Designing a minibinder against a DUF1801 protein

The site on this DUF1801 domain-containing protein from Sphingomonadaceae poses a mixed chemical problem. Methionines and aromatic rings lie among charged side chains and loop backbone, so a binder must cover greasy surface without leaving buried polar groups unpaired. The starting design is a helical minibinder of 76 residues. All structures and outcomes here are model predictions, not experimental results.

Target sequence: MQTAGDRNAASVEAYIDSIDEKRRDEFRAAFDSLSAQVPDGYDLNMTWGFPTFEVPMDVSGPTYNKKPLMFAALAAQKNHLGLYVMCAYMSEDRMARLEQAWKAHGSKLDRGKACIRFKSNDEVPWDAVGREIDLTPAEFADAATKARDEAIGKGKRA

Starting binder sequence: MSLDDYIKEYSEDFDVDPEELKKLAKSEKFKKEFKKEYGEDLEKYVKEIEKTGSLKKLFQLMQVFEFLASIIKKLQ

Predicted starting complex, target first:
Amino acid sequence: MQTAGDRNAASVEAYIDSIDEKRRDEFRAAFDSLSAQVPDGYDLNMTWGFPTFEVPMDVSGPTYNKKPLMFAALAAQKNHLGLYVMCAYMSEDRMARLEQAWKAHGSKLDRGKACIRFKSNDEVPWDAVGREIDLTPAEFADAATKARDEAIGKGKRA
Amino acid sequence: MSLDDYIKEYSEDFDVDPEELKKLAKSEKFKKEFKKEYGEDLEKYVKEIEKTGSLKKLFQLMQVFEFLASIIKKLQ
């Protein structure tokens, strides 16, 4: 069993350097692939203990836990890599398209409760990920508000 | 899957002690706040996610557990 990346790392580069040598290059490749797909305007920080693309505070304001809204992230966990793609986790249509894209790519999407799990970068159809996360910070923040309203039943009937 | 299964997965994802997360998630204070905010108790909410496959409910639950994990980390 491999150790997780250092959640106390002060920077993305320090986090990557903390990853077990056997999978550091694999993580770097996945992170570069994700970074290439994330639209402009997100901040990259270590807010949750792994590299996180998050909505700027001046766009969304704080969440109820006083932290920025997570958009996408990548973690080196003990048994897998974790791909956090929040716009898919709040949209059945986006998640369904990703599942089909994994299948078309020759892989099976392994959906956890917070992240999509994978072990090898070649499992992930990164172009399909990019298509599903193509939202500006303002668009994503608005979608997240609507998803919350729907989940708690506060949305108005149309 | 059960609420305990969700707690275990979130404790791994957010790197907190699963027993501390379980204590917090099952505390009377949190249960009351959760029901006030979401209109149903946590176990029923998880059952509805499992029954319907609602990703929007799952997304909200994810944010709730991220919040609980942050409390645990502040208490060290």

Each substitution is made in the binder, and each variant is built on and compared with the running best.

Q: Up, down or flat: how does E66Q affect binding?

A: Up, by prediction. In the binder's fifth helix, Glu66 rests against the target's Trp48 and hydrogen-bonds to it. Gln66 keeps the packing without the bond, while binder Glu37 gains contact with target Arg148. A neutral amide may be cheaper than a carboxylate to shield from water beside an aromatic ring. This variant becomes the running best.

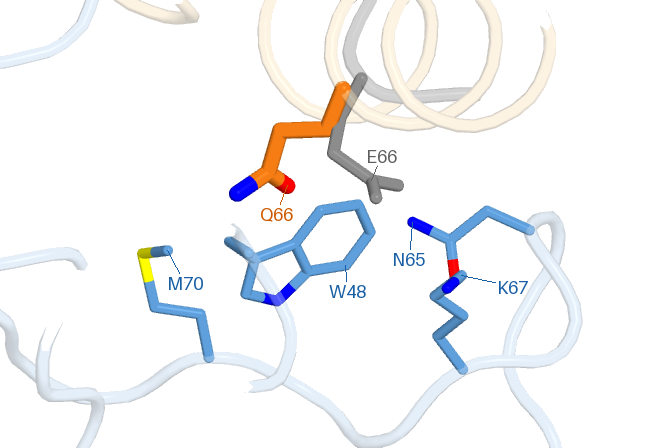
E66Q beside target Trp48 and Met70, with the old side chain in gray, the new one in orange and target residues in blue. Here and below, any dashes link polar atoms that lie close in one sampled model; the discussion ignores those that don't recur across predictions.

Q: Would E12K hurt the binder's grip on the target?

A: No, predicted binding holds steady. This first-helix position only grazes target Gln77 and Arg117 with either side chain, which may be why reversing its charge matters little. Binder Lys56 trades a salt bridge with target Glu150 for a hydrogen bond to the backbone of target Met90. Glu12 stays.

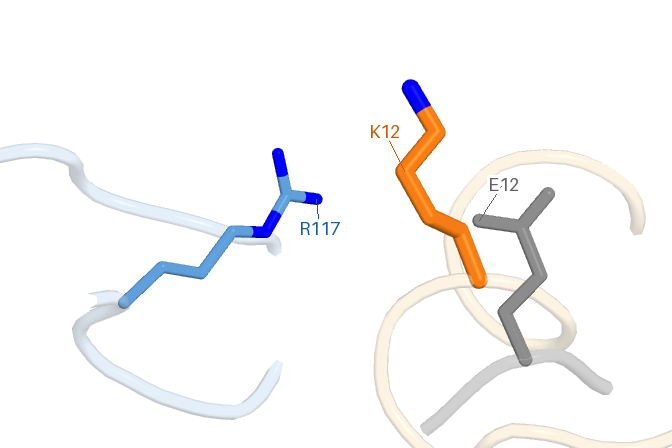
E12K near target Arg117.

Q: Is L55I worth synthesizing if the goal is tighter binding?

A: Likely yes, as modelled binding improves. In the fifth helix, Leu55 touches target Met90, Glu92 and Met95. Ile55 keeps only the first two, and binder Lys56 gains contact with target Ala151. Isoleucine's branching near the backbone may fit better, though the contacts do not clearly explain the gain. L55I is carried forward.

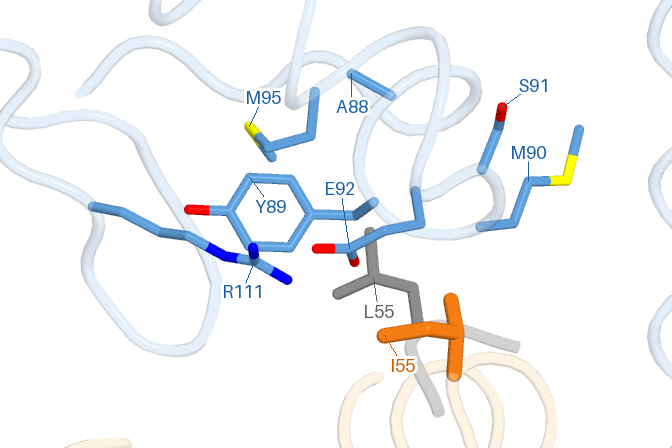
L55I with target Met90, Glu92 and Met95.

Q: What is the predicted effect of D13R on complex formation?

A: Complex formation is predicted to be strongly disfavoured. Asp13, in the binder's first helix, nestles against a target loop, hydrogen-bonding to the backbone of Lys113 and Ala114. It also forms a salt bridge with target Arg117, and its own backbone bonds to target Gln77 and Tyr84. The variant cannot be placed reliably, so its contacts are unknown. A long, positive side chain plausibly crowds the loop and repels Arg117. Asp13 stays.

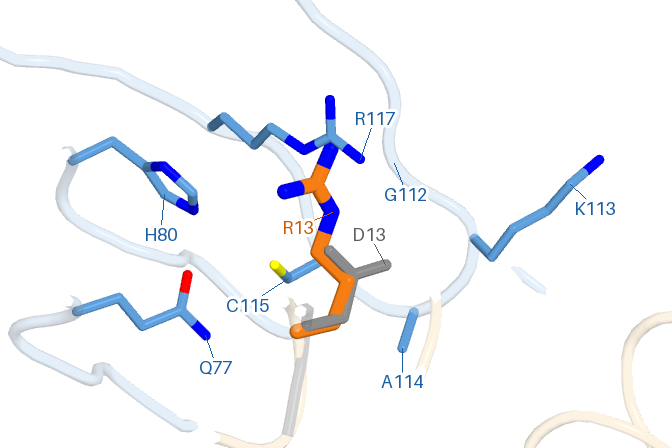
D13R laid onto the earlier design's pose, near target Lys113, Ala114 and Arg117.

Q: Would F59Y+K73L help or hurt the interaction?

A: It is predicted to help. Both positions lie in the fifth helix. Tyr59 keeps phenylalanine's contacts with target Met86, Tyr89 and Met90 and adds Ala147. Lys73 leans on target Arg7 and bonds to the backbone of target Trp48, whereas Leu73 only brushes Arg7 and Asn8. Elsewhere, binder Phe14, Gln66 and Leu75 gain contacts with target Arg7, Met70 and Trp48, respectively. The broader packing may explain the gain, but neither substitution can be credited alone. Both join the running best.

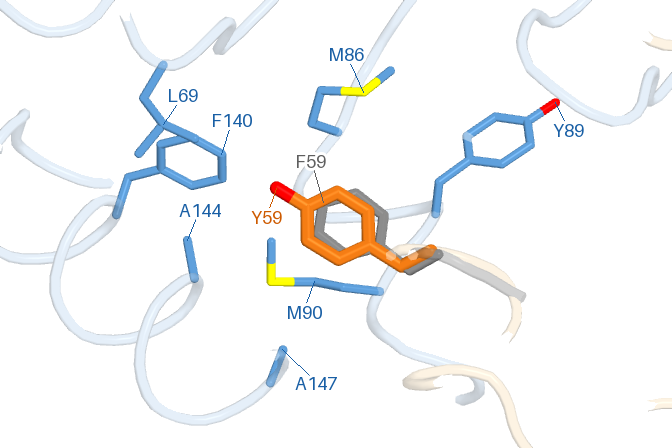
F59Y among target Met86, Tyr89, Met90 and Ala147.

Q: What is D13E likely to do to binding?

A: Diminish it, according to the model. Binder Glu13 retains aspartate's hydrogen bonds and salt bridge, and even adds a bond to the backbone of target Cys115. Farther away, binder Met62 loses target Tyr89, and binder Lys56 exchanges its contacts with target Met90 and Ala151 for a salt bridge to Glu150. Accommodating the extra methylene may displace the rest of the binder. The substitution is dropped.

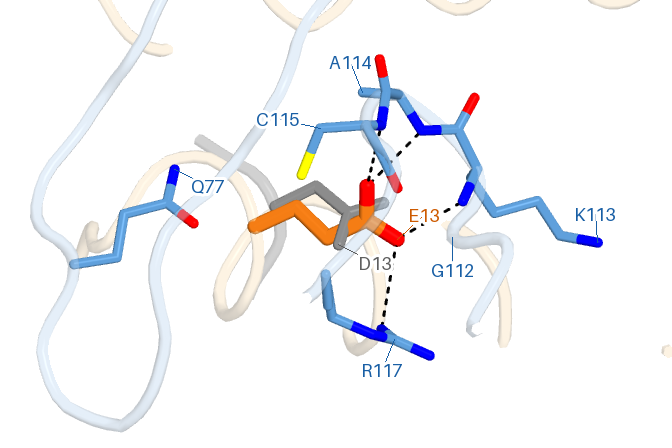
D13E with target Lys113, Ala114, Cys115 and Arg117.

Q: Does binding go up, go down or stay flat with D13W?

A: Predicted binding goes sharply down. Binder Trp13 lies against target Gln77, His80, Ala114 and Cys115 but makes none of aspartate's hydrogen bonds or its salt bridge. Neighbouring Phe14 also loses its hold on target Tyr84 and Ala114. Binder Glu9 now pairs with target Arg117, yet neither this nor the added bulk appears to replace the polar network. The running best is unchanged.

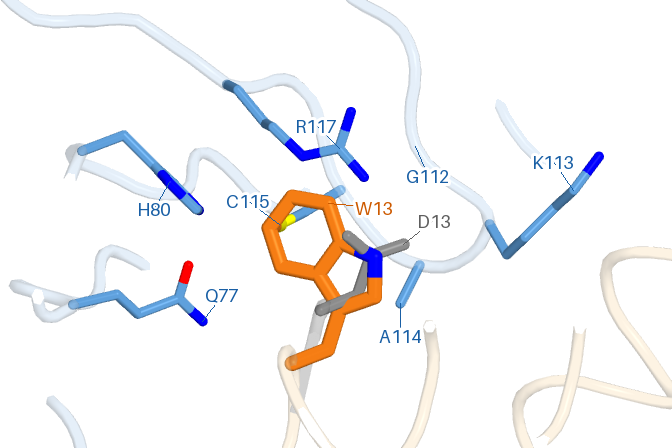
D13W with target Gln77, His80, Ala114 and Cys115.

Q: Would Q66D loosen the binder's hold?

A: Yes, binding is expected to weaken greatly. Binder Gln66 now touches target Trp48 and Met70, while the shorter Asp66 reaches only Trp48. First-helix contacts also rearrange, with binder Tyr10 leaving target Lys113 and binder Phe14 moving from target Ala114 to Trp48 and Phe50. Both acids tried here fare worse than glutamine, suggesting that negative charge is unwelcome and short reach adds to the cost. Gln66 stays.

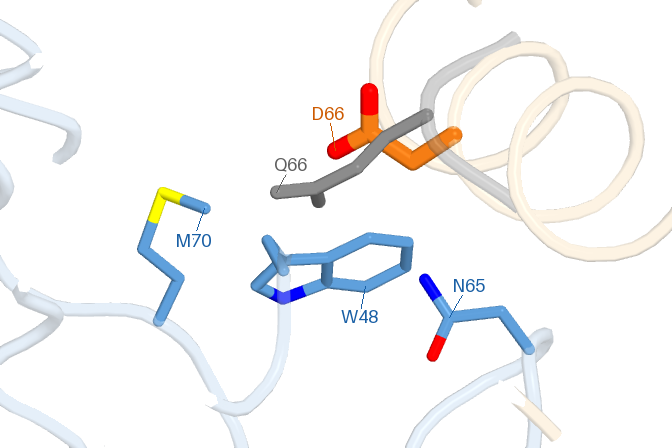
Q66D beside target Trp48, Asn65 and Met70.

Q: For tighter binding, is I55R+F67Q worth making?

A: No, it is predicted to bind worse. Binder Arg55 keeps isoleucine's contacts with target Met90, Ser91 and Glu92 and bonds to the Tyr89 backbone, but brings its positive charge close to target Arg111. Along the same helix, Phe67 rests on target Asn65, which Gln67 scarcely reaches. Repulsion, lost packing or both could be responsible. Neither substitution is kept.

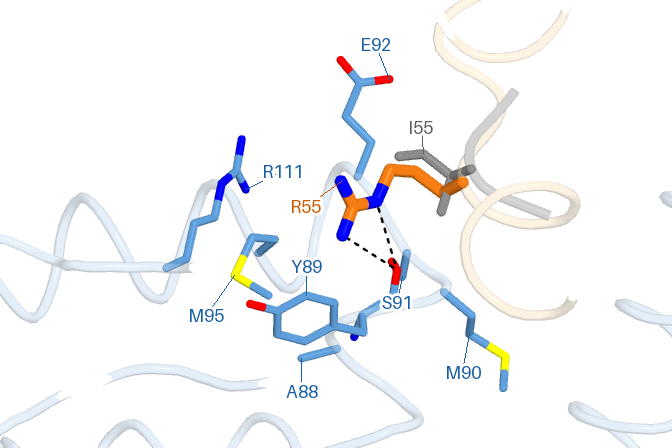
I55R with target Tyr89, Met90, Glu92 and Arg111.

Q: How is S70F predicted to affect complex formation?

A: Complex formation is predicted to be favoured. In the fifth helix, Ser70 touches only target Trp48, while Phe70 also reaches target Lys67. A phenyl ring probably covers the indole and the lysine's hydrocarbon stem better than a small polar group can. Binder Asp15 and Leu73 gain contacts with target Arg7, although binder Tyr59 loses target Tyr89 and Ala147, and binder Gln66 loses target Met70. S70F is carried forward.

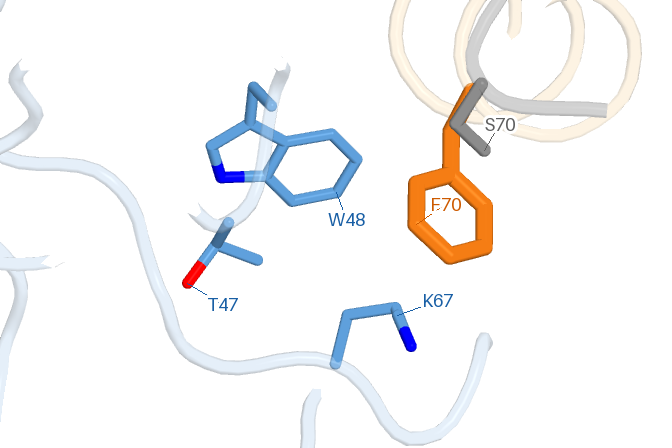
S70F with target Thr47, Trp48 and Lys67.

Q: Would E48D help or hurt the interaction with the target?

A: Hurt, the model predicts. Neither Glu48 nor Asp48, in the binder's fourth helix, makes lasting contact with the target, though binder Lys57 loses its bond to the backbone of target Ala151. Direct contacts do not explain the result; aspartate's weaker preference for helices is one possible cause. Glu48 stays.

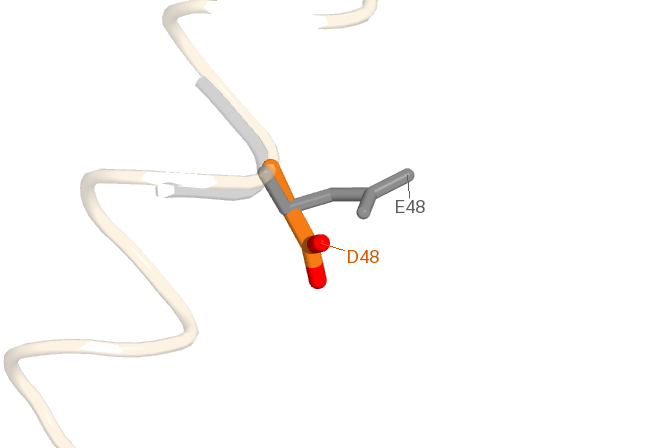
E48D, with no target residue near enough to draw.

Q: What is Y38F likely to do to binding?

A: Likely nothing, by prediction. In the third helix, Tyr38 hydrogen-bonds to target Arg148 and lies against both it and Ile152. Phe38 keeps only the Ile152 contact, so the hydroxyl appears dispensable. The running best retains Tyr38.

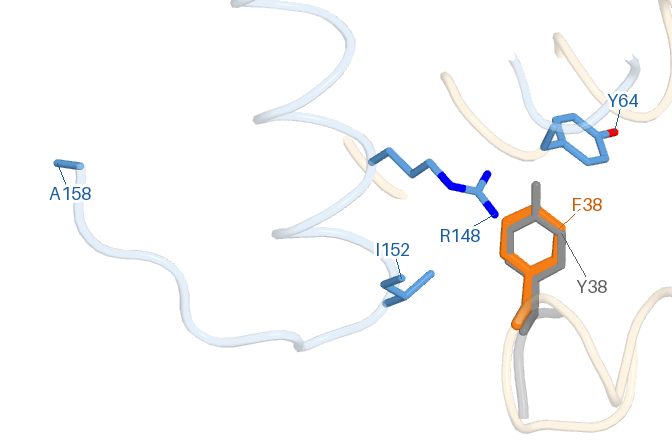
Y38F near target Arg148 and Ile152.

Q: Up, down or flat: where does E37V take binding?

A: Flat, as computed. Val37, also in the third helix, keeps glutamate's contact with target Tyr64 but gives up its salt bridge to target Arg148. Binder Tyr38 and Gln60 lose their hydrogen bonds to that arginine too. New packing by binder Ile55 and Tyr59 may compensate, or these polar links may be worth little in competition with water. The substitution is not kept.

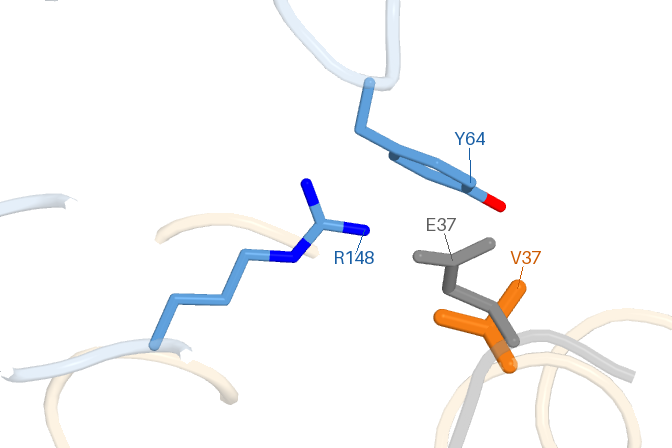
E37V near target Tyr64 and Arg148.

Q: Would E37V+Y38F hurt the binder's grip?

A: No, modelled binding stays about the same. Both binder positions lose target Arg148. Val37 also leaves target Tyr64 and merely skims Ile152, where Phe38 still sits. This suggests that the two original side chains are not simply covering for each other in the single variants. The running best stands.

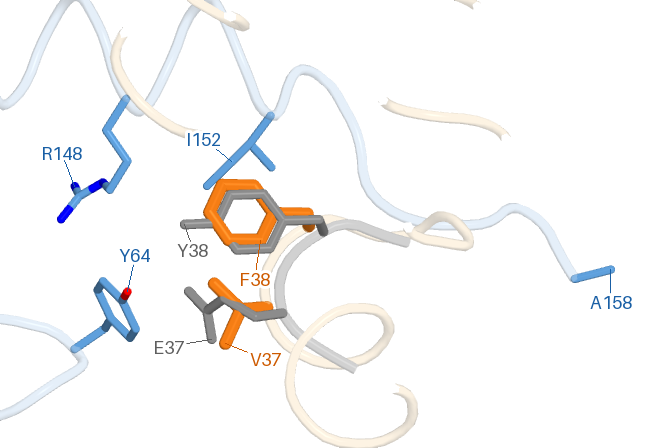
E37V+Y38F with target Tyr64, Arg148 and Ile152.

Q: Is K35E worth synthesizing for tighter binding?

A: Probably not, since predicted binding is essentially unchanged. Neither lysine nor glutamate at this third-helix position engages the target consistently, which likely explains why the charge reversal is tolerated. Lys35 stays.

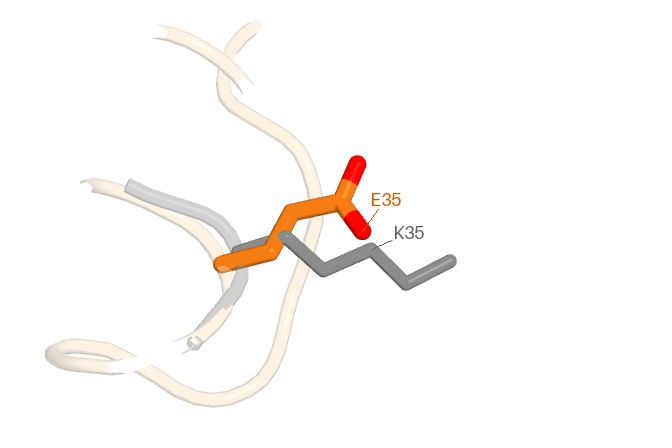
K35E, with no target residue close enough to appear.

Q: What does the model predict for complex formation with F30I+M62S?

A: It is predicted to be strongly disfavoured. In the fifth helix, Met62 spans target Met86, Tyr89 and Ala114, whereas Ser62 makes only glancing contact with target Met90. Losing that hydrophobic filling is a plausible cause. Binder position 30, in the third helix, has no persistent target contact before or after, but changing it could disturb the fold, so blame cannot be assigned to either alone. Both are discarded.

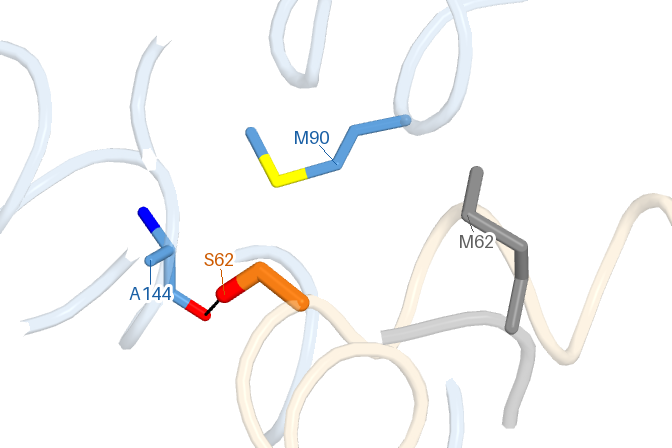
M62S, with the old binder laid onto the new pose, near target Met90 and Ala144.

The overall best design carries L55I+F59Y+E66Q+S70F+K73L. It is predicted to bind far better than the starting design, and its interface is modelled with confidence.

Final binder sequence: MSLDDYIKEYSEDFDVDPEELKKLAKSEKFKKEFKKEYGEDLEKYVKEIEKTGSIKKLYQLMQVFQFLAFIILKLQ

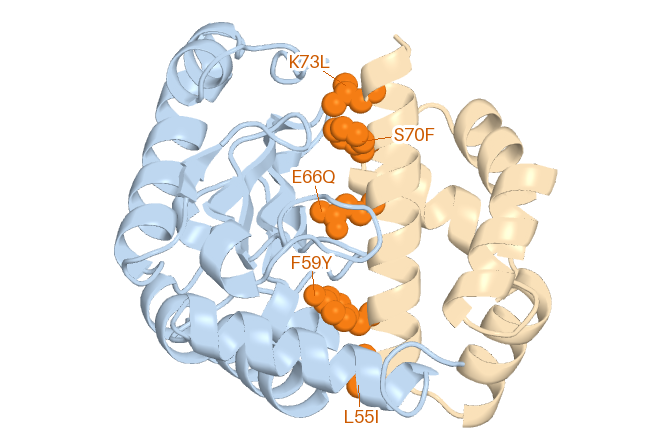
The whole final complex, with the target in pale blue, the binder in pale orange and side chains that differ from the start as orange spheres.

The predictions favour a binder that holds this target mainly through its first and fifth helices. In the first, position 13 calls for aspartate, short and negative, to meet the backbone of target Lys113 and Ala114 and pair with Arg117. In the fifth, they favour isoleucine at 55 against target Met90, with neutral glutamine at 66 and phenylalanine at 70 against target Trp48. Binder Tyr59 and Leu73 are supported as a pair, and hydrophobic Met62 looks worth preserving. The binder's polar links to target Arg148 and its charges at 12 and 35 seem to matter little.

The predictions argue against larger side chains at binder position 13, acids at 66 and aspartate at 48, even though that position lies off the interface. They also disfavour I55R+F67Q and F30I+M62S, both of which trade hydrophobic contact residues for polar ones.